Mutating a minibinder against Acinetobacter immunity protein 10

The most distinctive residue at this site on Acinetobacter immunity protein 10 is a phenylalanine that sits in a loop just ahead of a run of acidic residues. The starting design, an 85-residue minibinder, laid its first helix across that loop and the neighbouring strands. All structures and binding outcomes here were predicted by computer, and none was measured.

Target sequence: MKSFYANHISCSQDDDVFTIGLADDELDPIDFVILSRFDEPDMAVNQHIGLLVNETEFEFHNAIESIRFFDTQMVIQLRASIVADELEYSSIHIELADQGDDLPRAIKHMFTGSSVQLKFN

Starting binder sequence: SELVPLTFERAVKYVSAVARLDKLILRARRKYRESRDEERRRRLLRIYFEARELKRRLYEVGLDTREFDELYEEVERLAREAANE

Structure prediction before any mutation:
């Protein structure tokens, strides 16, 4: 399992690409997760949800099975069939500071229309 | 390639650049199939192949290099060009 404390969280949109990033540090991150999405009329949403983690120099696509918020954590479950050859883990556990509803709301928006399971406490 | 400090902002720019190129590739291909104007089709094919080449180069150089900064400017230029189509 990958695990870190999110000291920095960003949500942004540029040129119709929506991103959500979580990192342990803004200036010298050791651990980070960055999600991306864009829409295209003739393509399934899942294929355009990208995942970058600090362990690779490339994105995975369609790599997220579920995201769960419970207690003070966000837990991302990865699709092992997608990541097994490149990652030593298939789940990401992120400890959150109090972010209110901004991060859960951004996650709901990003995964609209996808097959990714979202669970909120 | 010259290495530069890996910051969170740089990682986000990298993800954004890759996703924007994926978007350009898909949109250029779709608009090519839909267009009946041969000059526009030619410009769309050029955008399509340039975007694919930039994506390949981004993966080769990575996000913690000075070459990434140069490629990012090329992505910005291509995106502006594609917006005219």
């Amino acid at each position: 399992m990958k695990s870190f404390y999110a000291n920095h969280i960003s949500c942004s949109q540029d040129d119709d690409v929506f991103t959500i990033g979580l990192a342990d540090d803004e200036l010298d991150p050791i651990d980070f997760v960055i999600l991306s999405r864009f829409d295209e009329p003739d393509m399934a949403v899942n294929q355009h949800i990208g995942l970058l983690v600090n362990e690779t120099e490339f994105e995975f696509h369609n790599a997220i099975e579920s995201i769960r918020f419970f207690d003070t954590q966000m837990v991302i479950q990865l699709r092992a069939s997608i990541v097994a050859d490149e990652l030593e883990y298939s789940s990401i556990h992120i400890e959150l500071a109090d972010q209110g509803d901004d991060l859960p709301r951004a996650i709901k928006h990003m995964f609209t229309g996808s097959s990714v399971q979202l669970k909120f406490n | 390639s010259e290495l530069v400090p890996l910051t969170f902002e740089r990682a986000v720019k990298y993800v954004s650049a890759v996703a924007r190129l994926d978007k350009l590739i898909l949109r250029a291909r779709r608009k090519y199939r839909e267009s009946r104007d041969e000059e526009r089709r030619r410009r769309l094919l050029r955008i399509y192949f340039e975007a694919r080449e930039l994506k390949r180069r981004l993966y080769e150089v990575g996000l913690d290099t000075r070459e990434f900064d140069e490629l990012y400017e090329e992505v910005e230029r291509l995106a502006r060009e594609a917006a005219n189509e």

Near one end of the helix, binder F8 and V15 rested on the target's strands. Farther along, binder D22, K23 and L26 gathered around the loop phenylalanine, target F38, while several arginines paired with target carboxylates. Every mutation below was made in the binder, on the best design so far.

The first design was D22L. The aspartate had packed against target F38, close to the like charge of target E59. The design ranked far lower than the start, and the binder could not be placed with confidence. Leucine should have removed a repulsion and suited an aromatic neighbour, so the original contacts do not explain the loss.

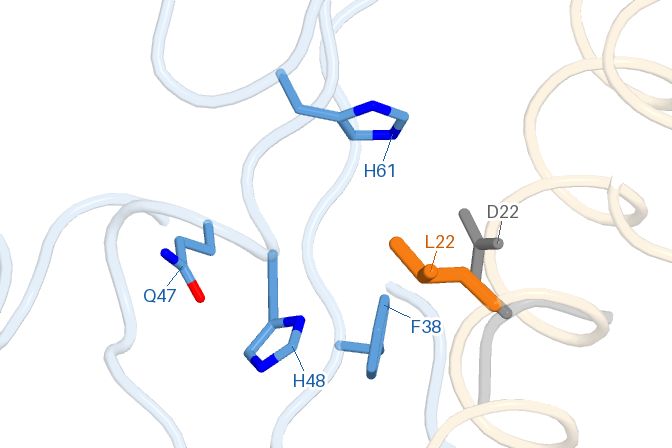
D22L is shown with target F38, Q47, H48 and H61, with the old side chain gray, the new one orange and the target's residues blue. The close-ups each come from a single predicted structure, whose polar contacts are dashed; the text follows the consensus of the predictions, so the two can differ.

L26H replaced a leucine that touched target F38, E40 and M43. The ranking hardly moved, and leucine was kept. Histidine still met F38 and M43 but no longer E40. Binder K23 switched its salt bridge from target D15 to D16, and binder R27 lost its polar bonds to target D39 and E40. A ring can apparently supply much the same packing here.

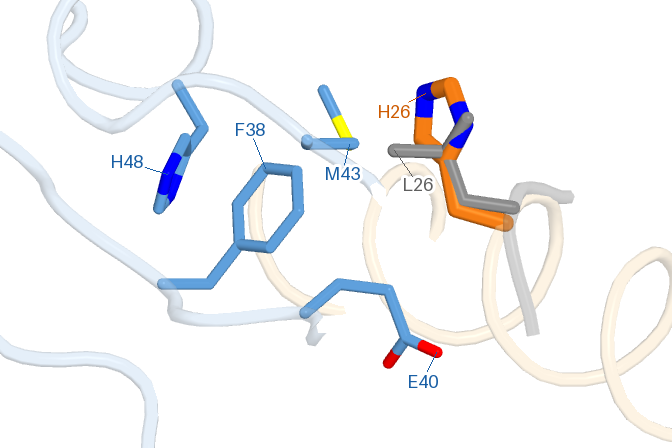
L26H is shown with target F38, E40, M43 and H48.

D22Q+Y59R changed the aspartate beside target F38 along with a second-helix tyrosine that lay against target F58. The pair was predicted to weaken binding greatly and gave no reliable complex. Losing either the carboxylate or the aromatic contact could have been responsible.

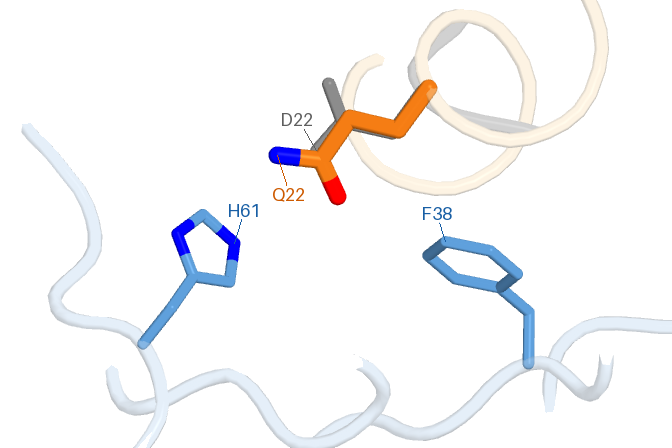
D22Q is shown with target F38 and H61.

A19H altered a mid-helix alanine that rested on target V17. The modelled interface deteriorated severely, leaving the binder's position uncertain. The helix probably runs too close to the target here to accommodate a ring.

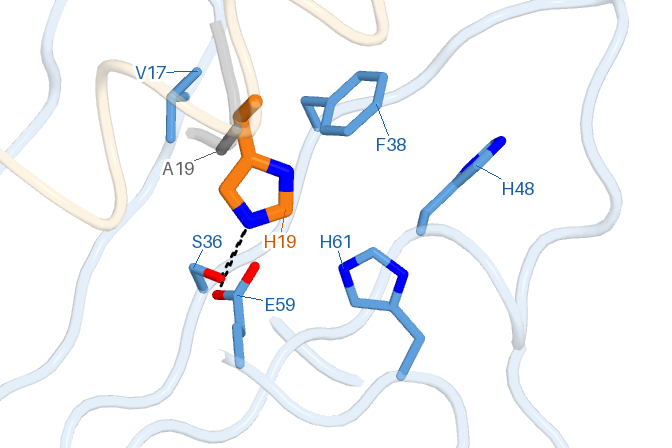
A19H is shown with target V17, S36, F38, H48, E59 and H61.

E9Q removed the charge from a first-helix glutamate that had no consistent contact with the target. It ranked about level with the start and was not carried forward. The glutamine only grazed target E26, and binder V18 lost its contact with target E59. The charge at this peripheral position seemed to matter little.

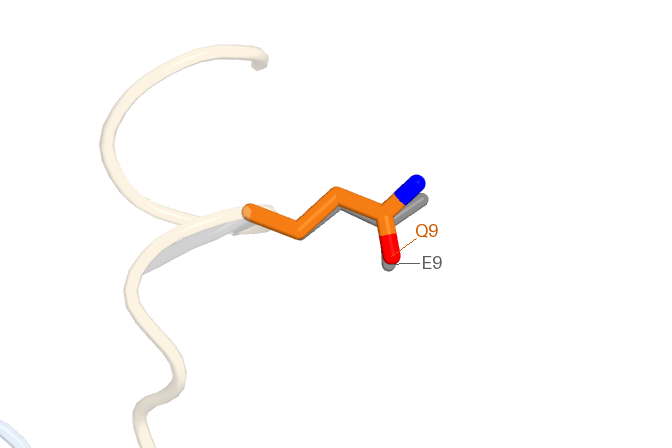
E9Q is shown with no target residue close enough to be drawn.

In L6V+R30Q, the leucine belonged to the binder's opening loop and had brushed target L27, D28, P29 and F32. The arginine had formed a salt bridge with target E40 and leaned on P41. This design was far inferior by the score, with no dependable binding arrangement. The lost charge pair is a plausible cause, though the shorter loop residue may have contributed.

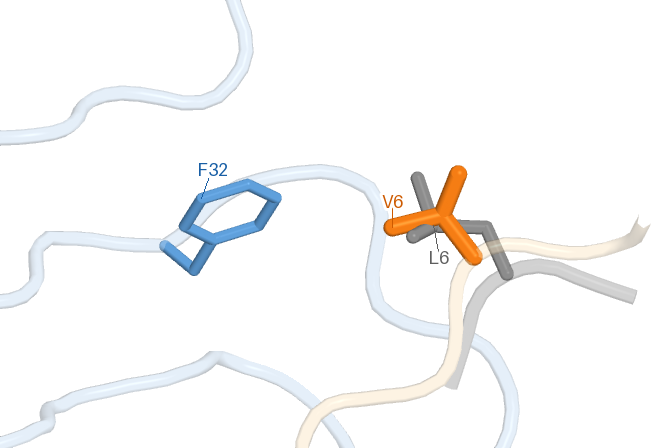
L6V is shown with target F32.

F8W+K23Y changed two widely separated contacts. Binder F8 had nestled among target H8, G21, L22, A23, E26, F32 and I34, with a backbone hydrogen bond to E26. Binder K23 had touched target F38 and held target D15 by a salt bridge and a hydrogen bond to its backbone. The design ranked far lower, and its docking was uncertain. Tryptophan may have been too large for its niche, but neither mutation was tried alone.

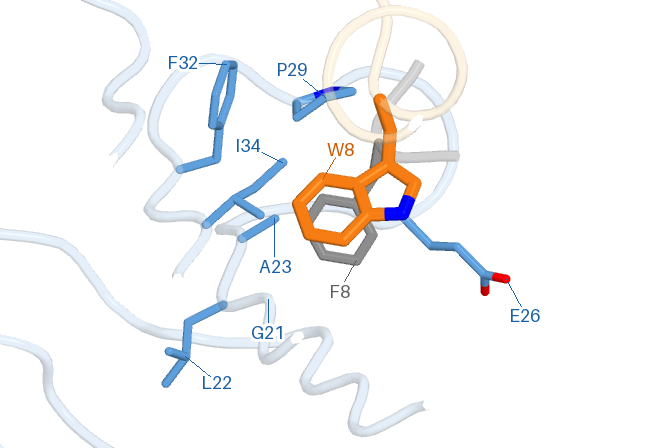
F8W is shown with target G21, L22, A23, E26, P29, F32 and I34.

K23F replaced that same lysine, the partner of target D15 and F38. It was predicted to strengthen binding and became the best design so far. The new ring packed against target D16, F38 and E40. Binder S16 gained a hydrogen bond to target D14, and binder R27 and R30 now lay against target E40. In exchange, the lysine's bonds disappeared, binder R20 stopped packing against target D15, and binder R27 lost its polar bonds to target D39 and E40. Covering target F38 and the carbon portions of its acidic neighbours was apparently worth more than these polar links, which must compete with water.

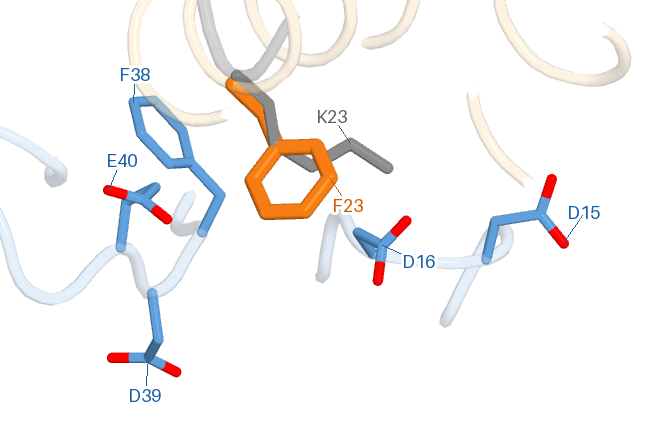
K23F is shown with target D15, D16, F38, D39 and E40.

With F23 in place, D22N swapped the aspartate near target F38 and E59 for its neutral amide. The modelled interface deteriorated sharply, and no trustworthy placement remained. Because asparagine is almost the same size, the result points to the carboxylate itself. It might interact with target H48 or H61 nearby, or stabilize the binder's own fold, but the contacts established neither.

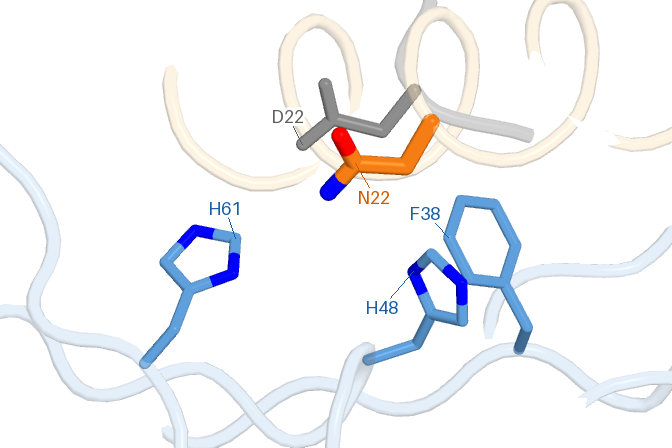
D22N is shown with target F38, H48 and H61.

V12I enlarged a first-helix valine that had only skimmed target S10, T19 and I34. Predicted binding was essentially unchanged, so valine stayed. Isoleucine made firmer contact with target I34, while binder R20 lost its contact with target V17, and the two changes may have offset each other.

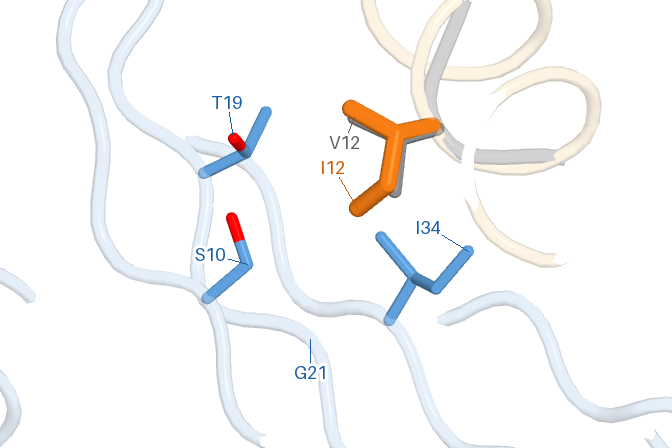
V12I is shown with target S10, T19, G21 and I34.

A19M put a long, flexible side chain in place of the alanine on target V17. It ranked far below the best design so far. Methionine reached target V17, S36, R37 and F38, and binder F8 picked up target F32, while binder R30 came off target P41. Touching more of the target did not make a better fit. Together with A19H, this suggests that bulk here disturbs the seating of the helix.

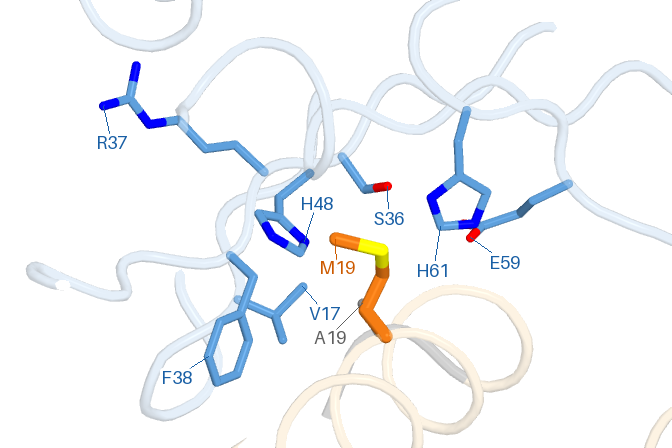
A19M is shown with target V17, S36, R37, F38, H48, E59 and H61.

T7Y+V15I changed a loop threonine lying on target L27 and a helix valine lying on target I34 and L52. The combination was predicted to weaken binding substantially and yielded no well-defined complex. Both replacements are larger, so crowding at either position is possible.

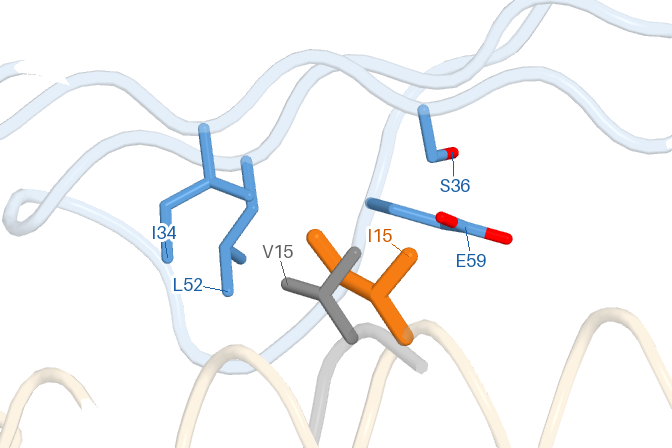
V15I is shown with target I34, S36, L52 and E59.

F23V+R30N replaced the ring that covered target D16, F38 and E40, and the arginine that paired with target E40 and also touched P41 and D42. By the score it was greatly inferior, and its contacts could not be read reliably. The shorter side chains probably fell short of the acidic loop, although their separate effects are unknown.

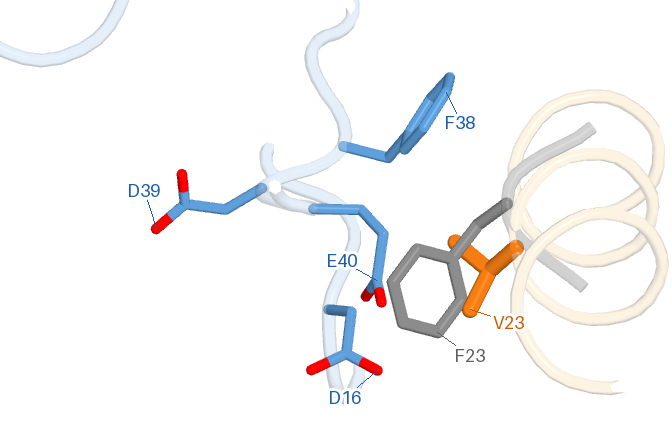
F23V is shown with target D16, F38, D39 and E40.

F8L+R27D altered the phenylalanine seated among target H8, G21, L22, A23, E26 and I34, plus the arginine resting on target E40. The design ranked much lower, with no convincing docked structure. Leucine may have underfilled the niche, the acidic loop may have repelled the aspartate, or both.

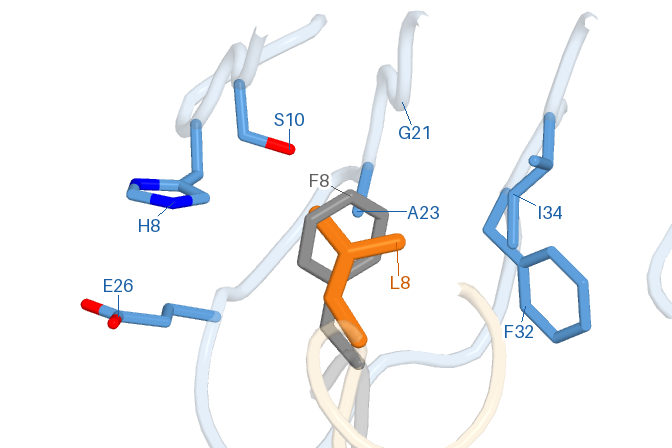
F8L is shown with target H8, S10, G21, A23, E26, F32 and I34.

D22V+F23N changed adjacent residues that both touched target F38, with the phenylalanine also reaching target D16 and E40. The modelled interface deteriorated badly, and the binder had no settled position. This agreed with the earlier results favoring aspartate at 22 and phenylalanine at 23, without showing which loss cost more.

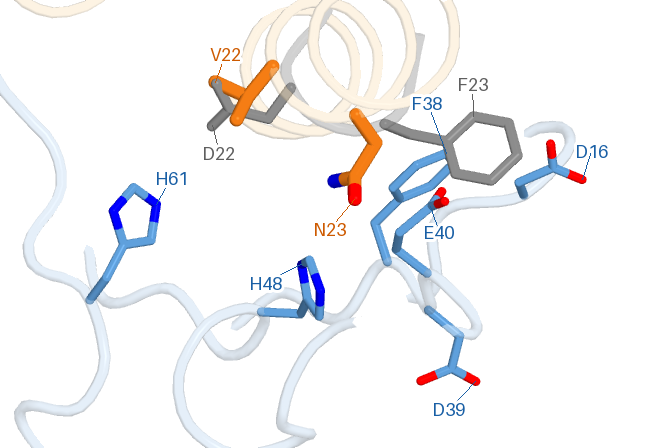
D22V+F23N is shown with target D16, F38, D39, E40, H48 and H61.

A11H+R20H replaced an alanine that touched target F32 and an arginine that lay on target V17 and formed salt bridges with D14 and D15. The modelled interface improved, and both mutations joined K23F in the best design so far. Binder H11 kept the contact with target F32, while binder H20 packed against target D14 and V17 and hydrogen-bonded to the D14 backbone. Binder F8 also gained contacts with target P29 and F32, and binder Y14 with target L52. Closer packing may again have outweighed lost salt bridges, but neither histidine can be credited alone.

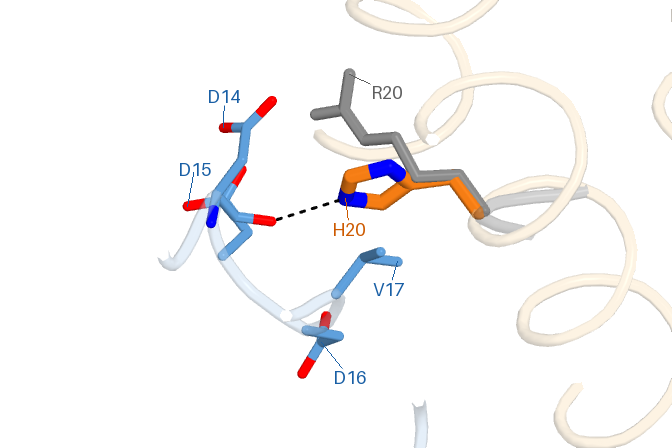
R20H is shown with target D14, D15, D16 and V17.

L26H+S35T changed the leucine on target F38, E40 and M43, together with a loop serine that made no regular contact with the target. It ranked about the same and was not adopted. Histidine retained the leucine's partners, and threonine likewise found no lasting contact. As before, position 26 seemed to accept either side chain.

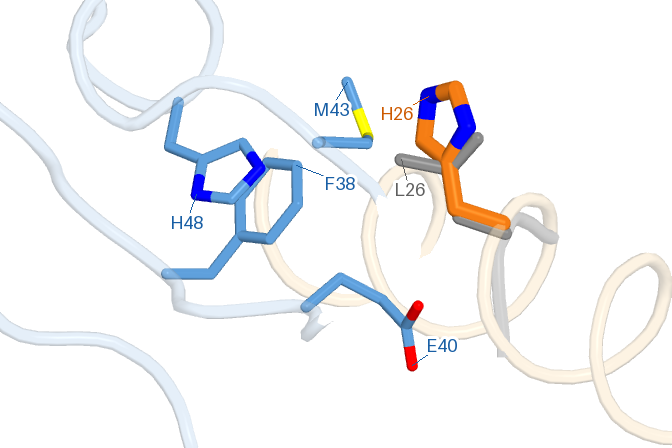
L26H is shown with target F38, E40, M43 and H48.

The best design overall was A11H+R20H+K23F. It ranked far higher than the start, and its interface was predicted with confidence.

Final binder sequence: SELVPLTFERHVKYVSAVAHLDFLILRARRKYRESRDEERRRRLLRIYFEARELKRRLYEVGLDTREFDELYEEVERLAREAANE

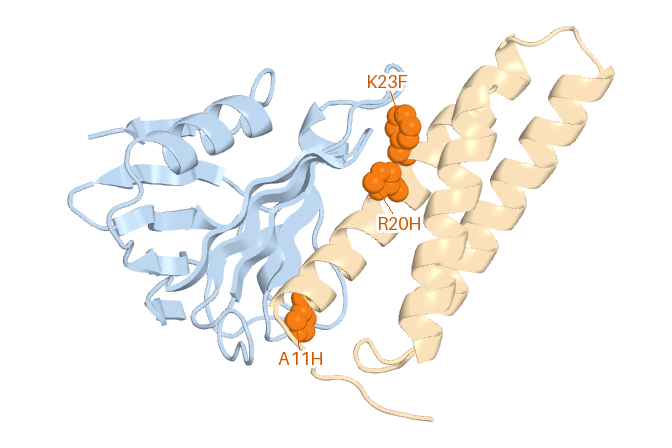
The whole final complex is shown with the target pale blue, the binder pale orange and the side chains changed by A11H+R20H+K23F as orange spheres.

For this target, the predictions favor a helix that packs closely from the strands to the acidic loop. On the strands, the interface rests on binder F8, among target G21, A23, F32 and I34, and on binder Y14 and V15 around target L52. Phenylalanine at 8 and valine at 15 are the cautious choices, although their replacements were tried only in pairs. Around target F38, the predictions favor aspartate at binder position 22, phenylalanine at 23, and leucine or histidine at 26. Histidines at binder positions 11 and 20, facing target F32 and D14, are favored as a pair. Binder arginines at 27, 30 and 33 complement target E40 and D42, though their individual value was not isolated.

The predictions argue against bulk at binder position 19, where alanine far outranked histidine and methionine, and against neutralizing binder D22 merely because a like charge lies nearby. They also caution against preserving every salt bridge on this acidic surface, since both gains came in designs that traded a long, positively charged side chain for a ring that packed against the target.